Target, acetolactate synthase isozyme 2 small subunit: MMQHQVNVSARFNPETLERVLRVVRHRGFHVCSMNMAAASDAQNINIELTVASPRSVDLLFSQLNKLVDVAHVAICQSTTTSQQIRA

Starting antibody Fv, numbered sequentially along each chain: VH: QVQLQESGPGLVKPSETLSLTCAVSGYSISSDYVWGWIRQPPGKGLEWIGSIYHSGETNYNPSLKSRVTISVDTSKNQFSLKLSSVTAADTAVYYCAGRREKPYYLDNWGQGTLVTVSS VL: QSVLTQPPSVSAAPGQKVTISCSGSSSKIVYIVASWYQQLPGTAPKRLIYDNDKRASGIPDRFSGSKSGTSATLGITGLQTGDEADYYCGTALGLLLFVFGGGTKLEIK

The predicted pose of the binder on its target:
Amino acid sequence: MMQHQVNVSARFNPETLERVLRVVRHRGFHVCSMNMAAASDAQNINIELTVASPRSVDLLFSQLNKLVDVAHVAICQSTTTSQQIRA
Amino acid sequence: QVQLQESGPGLVKPSETLSLTCAVSGYSISSDYVWGWIRQPPGKGLEWIGSIYHSGETNYNPSLKSRVTISVDTSKNQFSLKLSSVTAADTAVYYCAGRREKPYYLDNWGQGTLVTVSS
Amino acid sequence: QSVLTQPPSVSAAPGQKVTISCSGSSSKIVYIVASWYQQLPGTAPKRLIYDNDKRASGIPDRFSGSKSGTSATLGITGLQTGDEADYYCGTALGLLLFVFGGGTKLEIK
Repeated sequence: MMQHQVNVSARFNPETLERVLRVVRHRGFHVCSMNMAAASDAQNINIELTVASPRSVDLLFSQLNKLVDVAHVAICQSTTTSQQIRA
Repeated sequence: QVQLQESGPGLVKPSETLSLTCAVSGYSISSDYVWGWIRQPPGKGLEWIGSIYHSGETNYNPSLKSRVTISVDTSKNQFSLKLSSVTAADTAVYYCAGRREKPYYLDNWGQGTLVTVSS
Repeated sequence: QSVLTQPPSVSAAPGQKVTISCSGSSSKIVYIVASWYQQLPGTAPKRLIYDNDKRASGIPDRFSGSKSGTSATLGITGLQTGDEADYYCGTALGLLLFVFGGGTKLEIK
């Protein structure tokens, strides 16, 4: 199972975290860890997720990027040395 | 329709501060654009220097971070670069640039200005 | 070393096709949304391709982009002597972080 770091920069809105997490769940990604912090101006937030799934990140990226309050999505593969290849 | 124009001295002495300004027209600098500086030493590739968001948040190339300040002057619709303690290695063409939050490319470039660091 | 790796040079004859690769560095695989820039000698870079495969306005269709896995590719067909330039890939790795590949010099022989 592949892990990814997902960094979301978004405008501050009470529902923003919930909407991000809903997309992650809907696309079949498991949240392994999360950190959220307000940006320096308190008008923006940064959401850092570590997620896991056997699925490609293409749809996750696309759907997160469509959220109106999301300004940027960055994804990189976590290089956890996993030899867990399951048949 | 966003237009960017660099200005500043073309010659800077070693150990002094390189200071450039980018004038932005056709768009508000306090909008949702990301504004940035890029340089290219003669015969070498493009190097990102740093960026600033309308929130005031900045991010700088780690190799330059200790010497770089990028700032915004909203009253003049300008953003600026200061690079302190310059050496001959800082001789380069300097570009200002901007991009929207999405899509993920540099949307607009200035024409570039050569800054030479020499006695 | 650049986060994005490009071949330092490629060459081809007029009328031929060339491809230029751009890939994330080996220890950290980055999901790339690539853009491509042409820099003619003595000029500022010009955007050719954005969002991996979309041509900028006014760019002829002999320039194309694609993405496969963690790498992106610029293709140029029907090469002309005016295509001799340096080509850079770039991507945003965060809201405030943009990176360039090392650049590829295209020679037309």

All structures and outcomes here are model predictions, and none has been tested experimentally.

## Mutant 1

Q: Is heavy-chain Tyr104→Phe / light-chain Val30→Glu predicted to be beneficial, detrimental or neutral?

A: Detrimental. Tyr104, in CDR-H3, rests against target Phe61 and His72 and hydrogen-bonds to target Asn65 and the Val73 backbone. Val30 only grazes the target. The mutant has no reliable pose; losing the tyrosine hydroxyl may matter, but the paired mutations cannot be separated.

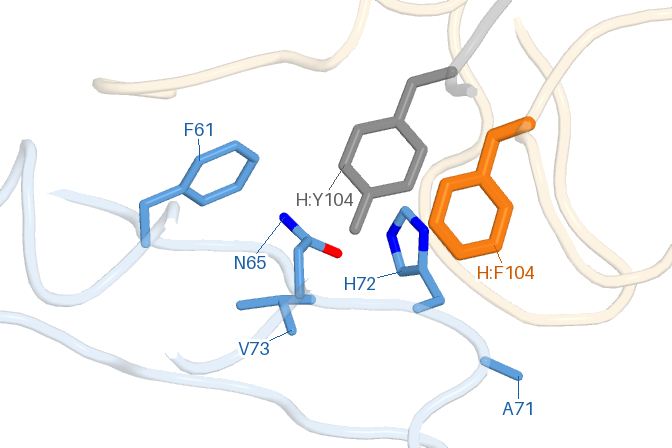
Heavy-chain Tyr104→Phe, old side chain gray and new orange, with target residues including Phe61, Asn65 and His72 in blue. The close-ups each come from a single predicted structure, whose polar contacts are dashed; the text counts only contacts that most of the models share.

## Mutant 2

Q: Does light-chain Tyr31→Val / Gly94→Ser push predicted affinity up or down?

A: Down. Tyr31, in CDR-L1, covers target Val57, Asp58, Phe61 and Ile75, hydrogen-bonding to Asp58 and, backbone to backbone, to Ile75. Gly94, in CDR-L3, bonds through its backbone to target His72. The model cannot place this mutant confidently, perhaps because valine is too short for that patch.

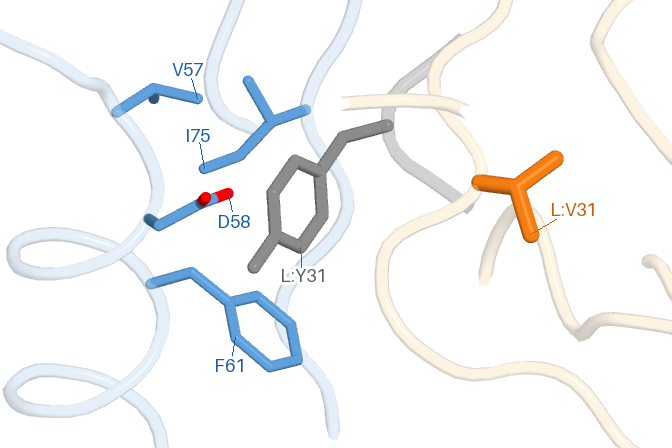
Light-chain Tyr31→Val with target Val57, Asp58, Phe61 and Ile75.

## Mutant 3

Q: Can light-chain Val30→Gln / Gly94→Asp be expected to benefit target engagement?

A: No, it is predicted to be detrimental. Val30 brushes target Ile75 and Cys76, while Gly94 bonds to target His72. Both replacements are larger and polar, but without a dependable pose the cause stays open.

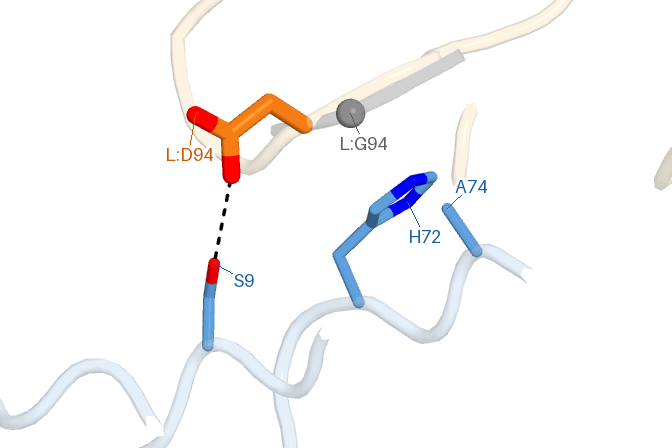
Light-chain Gly94→Asp with target Ser9, His72 and Ala74.

## Mutant 4

Q: Which predicted label fits heavy-chain Tyr104→Trp: beneficial, detrimental or neutral?

A: Detrimental, and this mutation stands alone. No convincing pose emerges. Tryptophan is aromatic but bulkier and lacks the hydroxyl, suggesting that the site by target Phe61 and His72 needs tyrosine's particular shape and hydrogen bonding.

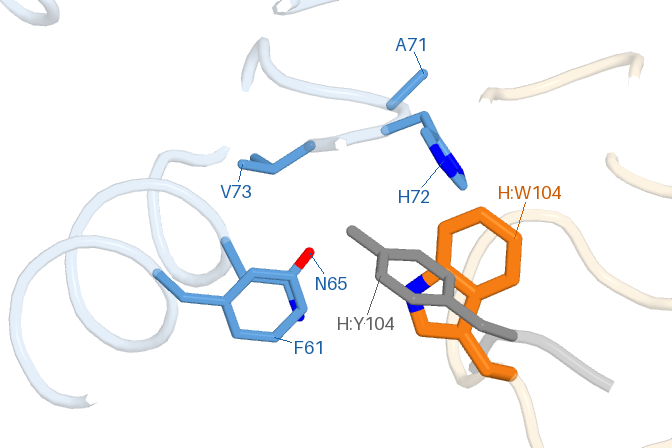
Heavy-chain Tyr104→Trp, laid onto the earlier pose, with target Phe61, Asn65, His72 and Val73.

## Mutant 5

Q: In your opinion, does heavy-chain Ser55→Asp / light-chain Gly94→Tyr raise or lower computed affinity?

A: It lowers it. Ser55, in CDR-H2, lies against target Asp41, which could repel another aspartate. Tyrosine could crowd the spot where Gly94 meets target His72. The mutant's placement is uncertain, so both explanations are conjecture.

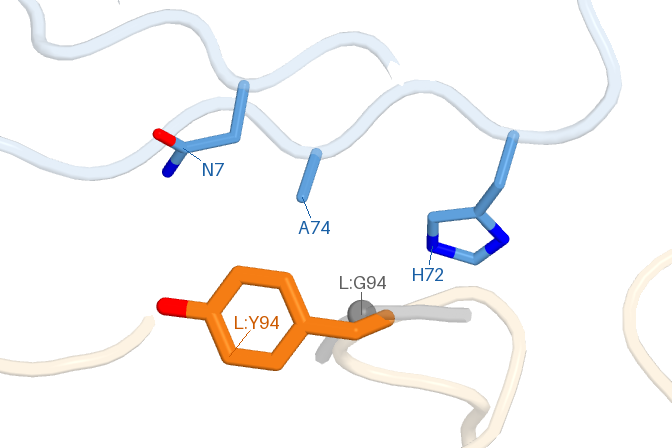
Light-chain Gly94→Tyr with target Asn7, His72 and Ala74.

## Mutant 6

Q: Can light-chain Leu93→Gly / Leu95→Glu be regarded as beneficial for modelled binding?

A: No, it is detrimental. In CDR-L3, Leu93 skims target His72 and Ala74, and Leu95 sits against target Ser9 and His72. No trustworthy pose remains. Glycine may loosen the loop, and glutamate may suit a leucine's packing site poorly.

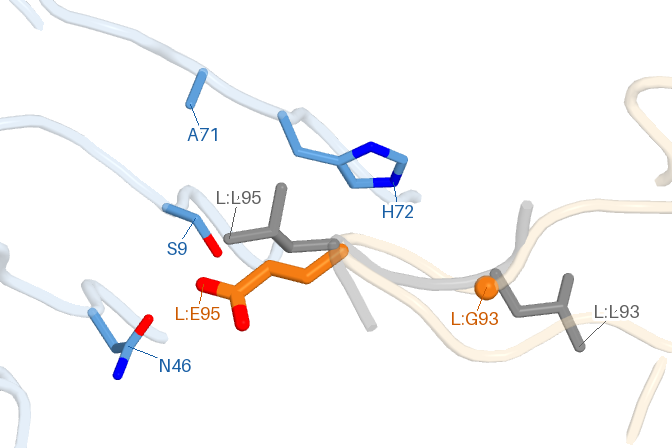
Light-chain Leu93→Gly / Leu95→Glu, laid onto the earlier pose, with target Ser9, Ala71 and His72.

## Mutant 7

Q: Choose a predicted label for heavy-chain Tyr104→Gln / light-chain Ala92→Leu: beneficial, detrimental or neutral?

A: Detrimental. Glutamine can hydrogen-bond but offers target Phe61 and His72 no ring, while leucine adds bulk where Ala92 just reaches His72. Either could explain why the model finds no firm pose.

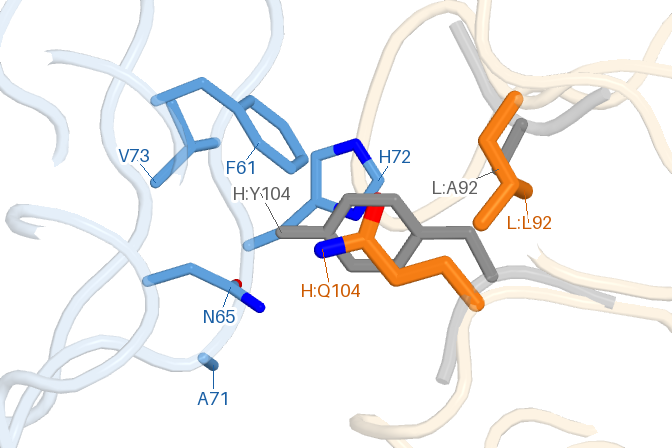
Heavy-chain Tyr104→Gln / light-chain Ala92→Leu, laid onto the earlier pose, with target Phe61, Asn65 and His72.

## Mutant 8

Q: Which way does light-chain Ile29→Thr / Tyr31→Leu move predicted affinity?

A: Down. Ile29 leans on target Gln77 and pairs with its backbone. Threonine offers less nonpolar surface, and leucine cannot reproduce Tyr31's side-chain bond to target Asp58. With the pose unresolved, neither mutation can be singled out.

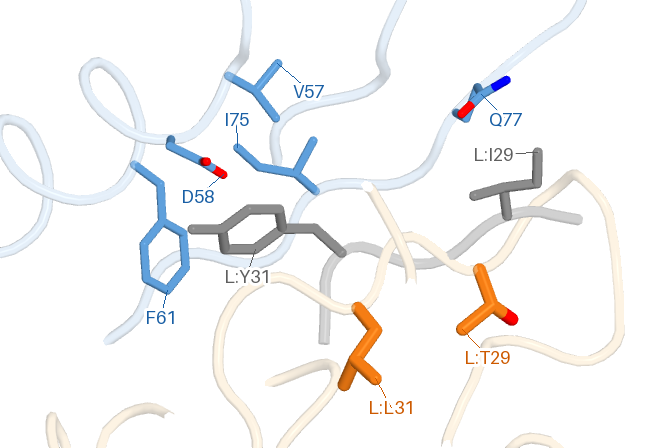
Light-chain Ile29→Thr / Tyr31→Leu with target Asp58, Phe61, Ile75 and Gln77.

## Mutant 9

Q: Is heavy-chain Glu101→Met / Tyr104→Asp expected to help engage the target?

A: No, it is predicted to hurt. Glu101, in CDR-H3, forms a salt bridge with target Arg11 and contacts target Ala71. Removing both its charge and the Tyr104 ring plausibly costs two anchors, and no reliable pose is found.

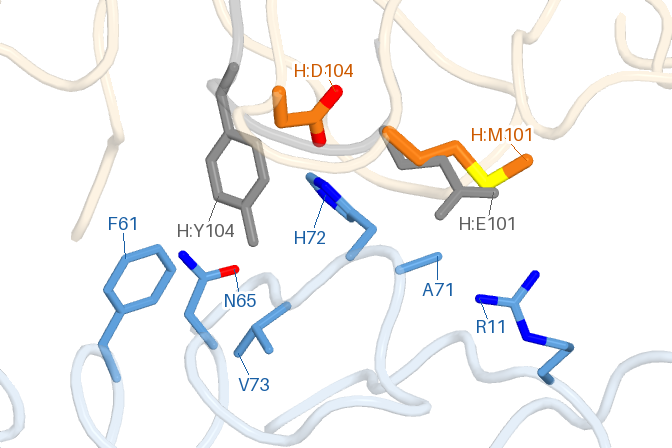
Heavy-chain Glu101→Met / Tyr104→Asp with target Arg11, Phe61 and His72.

## Mutant 10

Q: Is light-chain Tyr31→Glu beneficial, detrimental or neutral in the model?

A: Beneficial, and it becomes the current lead. Glutamate still packs against target Val57, Asp58 and Phe61, but loses tyrosine's hydrogen bonds and brings a like charge near Asp58. Those local contacts do not explain the gain.

The pose shifts, however. Light-chain Lys28 now pairs with the target Gln77 backbone, heavy-chain Lys102 trades packing on target Asn65 for Ala71, and heavy-chain Tyr104 settles against Asn65, while heavy-chain Ser55 leaves target Asp41. This rearrangement may be responsible.

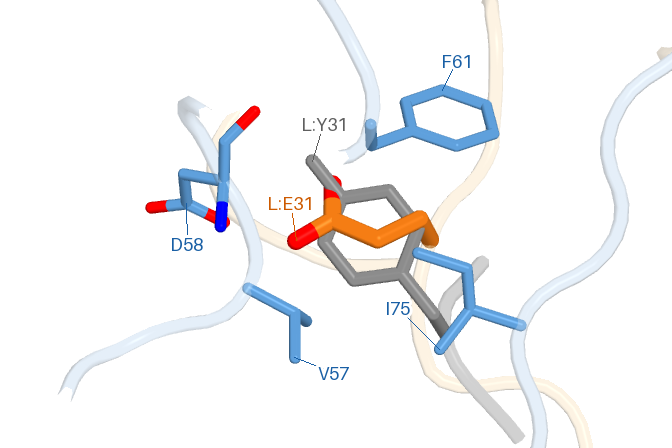
Light-chain Tyr31→Glu with target Val57, Asp58, Phe61 and Ile75.

## Mutant 11

Q: Does heavy-chain Glu57→Ser / light-chain Lys28→Asn send computed affinity up or down?

A: Up, and both mutations join the current lead. Glu57, in CDR-H2, holds a negative charge near target Asp41; serine removes it, and heavy-chain Ser55 regains contact with Asp41. Asn28 keeps lysine's contacts with target Cys76 and Gln77. Relieved repulsion is the likelier explanation, though it is not isolated.

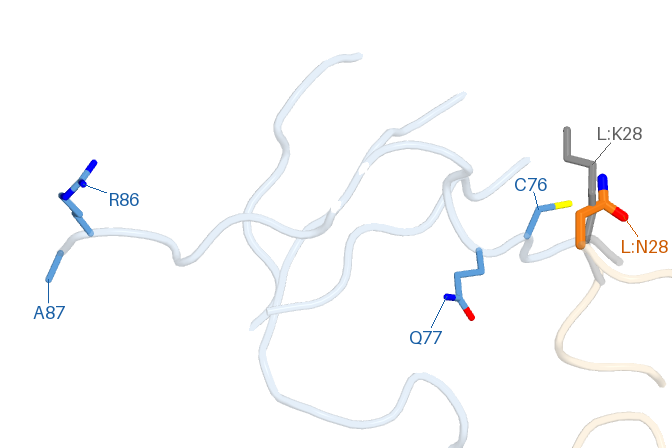
Light-chain Lys28→Asn with target Cys76 and Gln77.

## Mutant 12

Q: Can heavy-chain Glu101→Phe / Lys102→Gly be considered beneficial for predicted engagement?

A: No, it is strongly detrimental, and the pose becomes uncertain. Lys102 hydrogen-bonds to the backbones of target Asn65, Leu67 and Val70, as a long amine-tipped side chain can. Glycine has no such reach, and phenylalanine cannot replace Glu101's salt bridge to target Arg11. Both losses probably contribute.

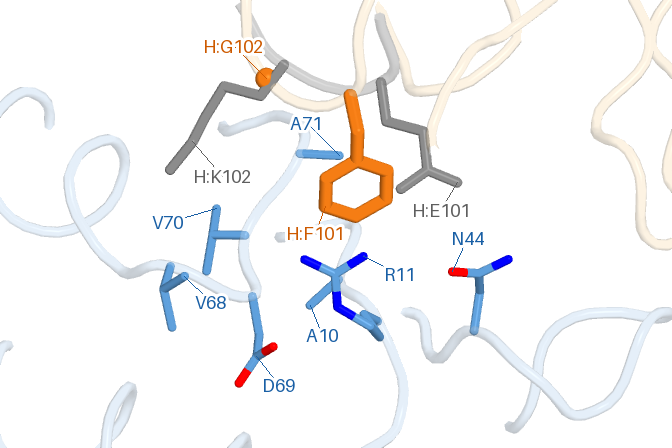
Heavy-chain Glu101→Phe / Lys102→Gly with target Arg11, Val70 and Ala71.

## Mutant 13

Q: Which predicted label suits heavy-chain Pro103→Lys / light-chain Gly94→Ser: beneficial, detrimental or neutral?

A: Strongly beneficial, and the current lead takes both. Neither residue at 103 makes steady target contact, and Ser94 merely grazes target His72, losing glycine's bond. Elsewhere, heavy-chain Lys102 swaps packing on target Ala71 for a backbone hydrogen bond to it, heavy-chain Tyr104 shifts its packing from target Asn65 toward Phe61, and light-chain Val30 reaches target His4.

Replacing proline may let CDR-H3 settle better, but neither mutation is tested alone. Ser94 also appears in mutant 2, so its partners evidently matter.

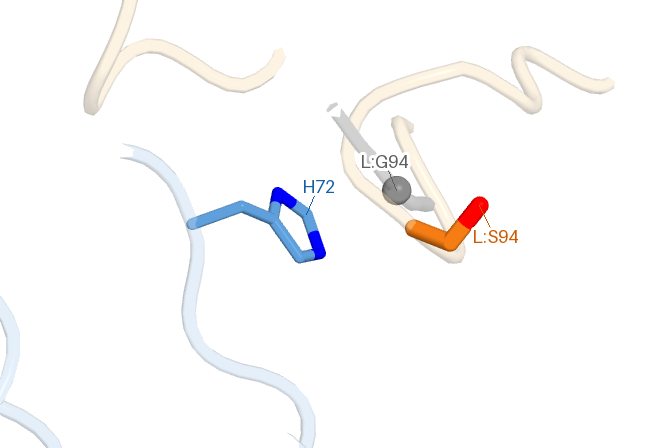
Light-chain Gly94→Ser with target His72.

## Mutant 14

Q: Would you say heavy-chain Glu101→Ser / light-chain Leu93→Arg pushes modelled affinity up or down?

A: Sharply down. Ser101 loses the salt bridge to target Arg11, while Arg93, like leucine, only skims target His72 and Ala74. Light-chain Leu95 also loses contact with target Ser9 and Ala71, and a new bond from heavy-chain Ser57 to target Ser40 does not compensate. The missing bridge is the main suspect: every mutant lacking Glu101 fares worse, although each carries a second mutation.

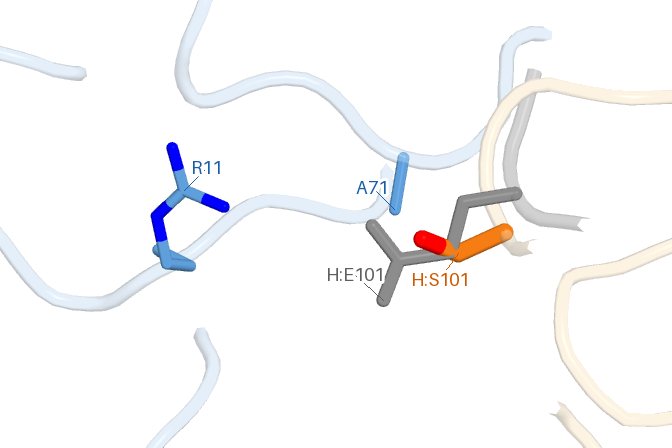
Heavy-chain Glu101→Ser with target Arg11 and Ala71.

## Mutant 15

Q: Can light-chain Glu31→Tyr / Ile32→Leu be expected to benefit target engagement?

A: Yes, it is predicted to be beneficial, and becomes the current lead. Tyr31 replaces the like charge beside target Asp58 with a hydrogen bond and recovers packing and backbone pairing with target Ile75. Light-chain Ile29 takes over the target Gln77 backbone bond from Asn28, while light-chain Val30 loses its links to target His4 and Ile75.

Neither residue at 32 touches the target steadily, though an indirect effect is possible. Since glutamate beats tyrosine in mutant 10, the preference at 31 seems to depend on the surrounding sequence.

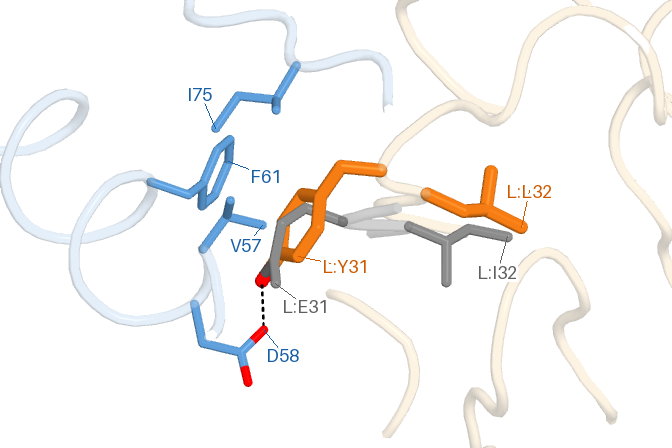
Light-chain Glu31→Tyr / Ile32→Leu with target Val57, Asp58, Phe61 and Ile75.

## Mutant 16

Q: Is light-chain Ala92→Ser predicted to be beneficial, detrimental or neutral?

A: About neutral, so the current lead stays. Alanine only brushes target His72, whereas serine hydrogen-bonds to it through both side chain and backbone. The cost of shedding water may offset those bonds.

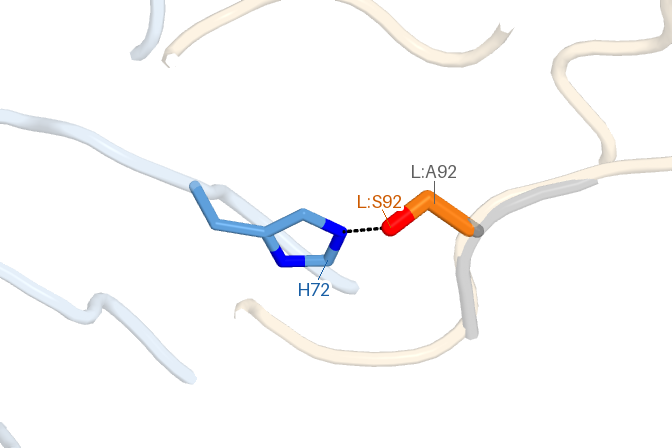
Light-chain Ala92→Ser with target His72.

## What the predictions favor

The best design is mutant 15, predicted to bind far better than the start, with a confidently modelled interface. It carries heavy-chain Glu57→Ser / Pro103→Lys and light-chain Lys28→Asn / Ile32→Leu / Gly94→Ser.

Final sequence: VH: QVQLQESGPGLVKPSETLSLTCAVSGYSISSDYVWGWIRQPPGKGLEWIGSIYHSGSTNYNPSLKSRVTISVDTSKNQFSLKLSSVTAADTAVYYCAGRREKKYYLDNWGQGTLVTVSS VL: QSVLTQPPSVSAAPGQKVTISCSGSSSNIVYLVASWYQQLPGTAPKRLIYDNDKRASGIPDRFSGSKSGTSATLGITGLQTGDEADYYCGTALSLLLFVFGGGTKLEIK

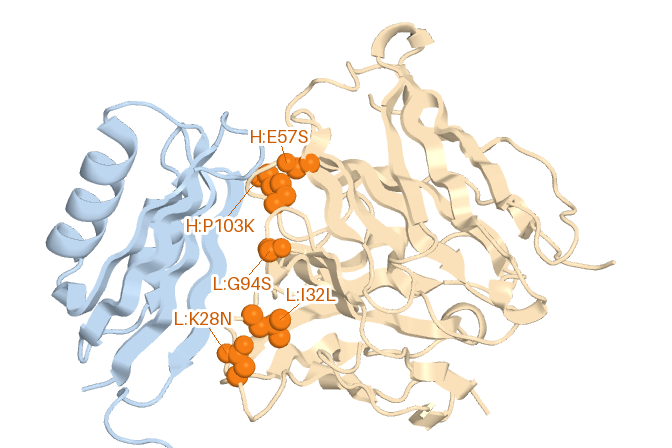
The final complex, target pale blue and binder pale orange, with side chains that differ from the start as orange spheres.

In the heavy chain, the predictions favor an acid at 101 for target Arg11, lysine at 102 for the target backbone at Asn65, Leu67 and Val70, and tyrosine at 104 against target Phe61 and His72. Small, neutral serines at 55 and 57 suit target Asp41, and both hydrogen-bond to it.

In the light chain, they favor Tyr31, in this final context, across target Val57, Asp58, Phe61 and Ile75. Nonpolar side chains support it: Ile29 at target Gln77, Val33 at Phe61, and Leu95 at target Ser9, Ala71 and His72.

The predictions discourage replacing heavy-chain Tyr104, even with another aromatic, and, less conclusively, removing the charges at heavy-chain 101 and 102, placing acids near target Asp41, or putting aspartate or tyrosine at light-chain 94. An extra hydrogen bond alone does not guarantee a predicted gain.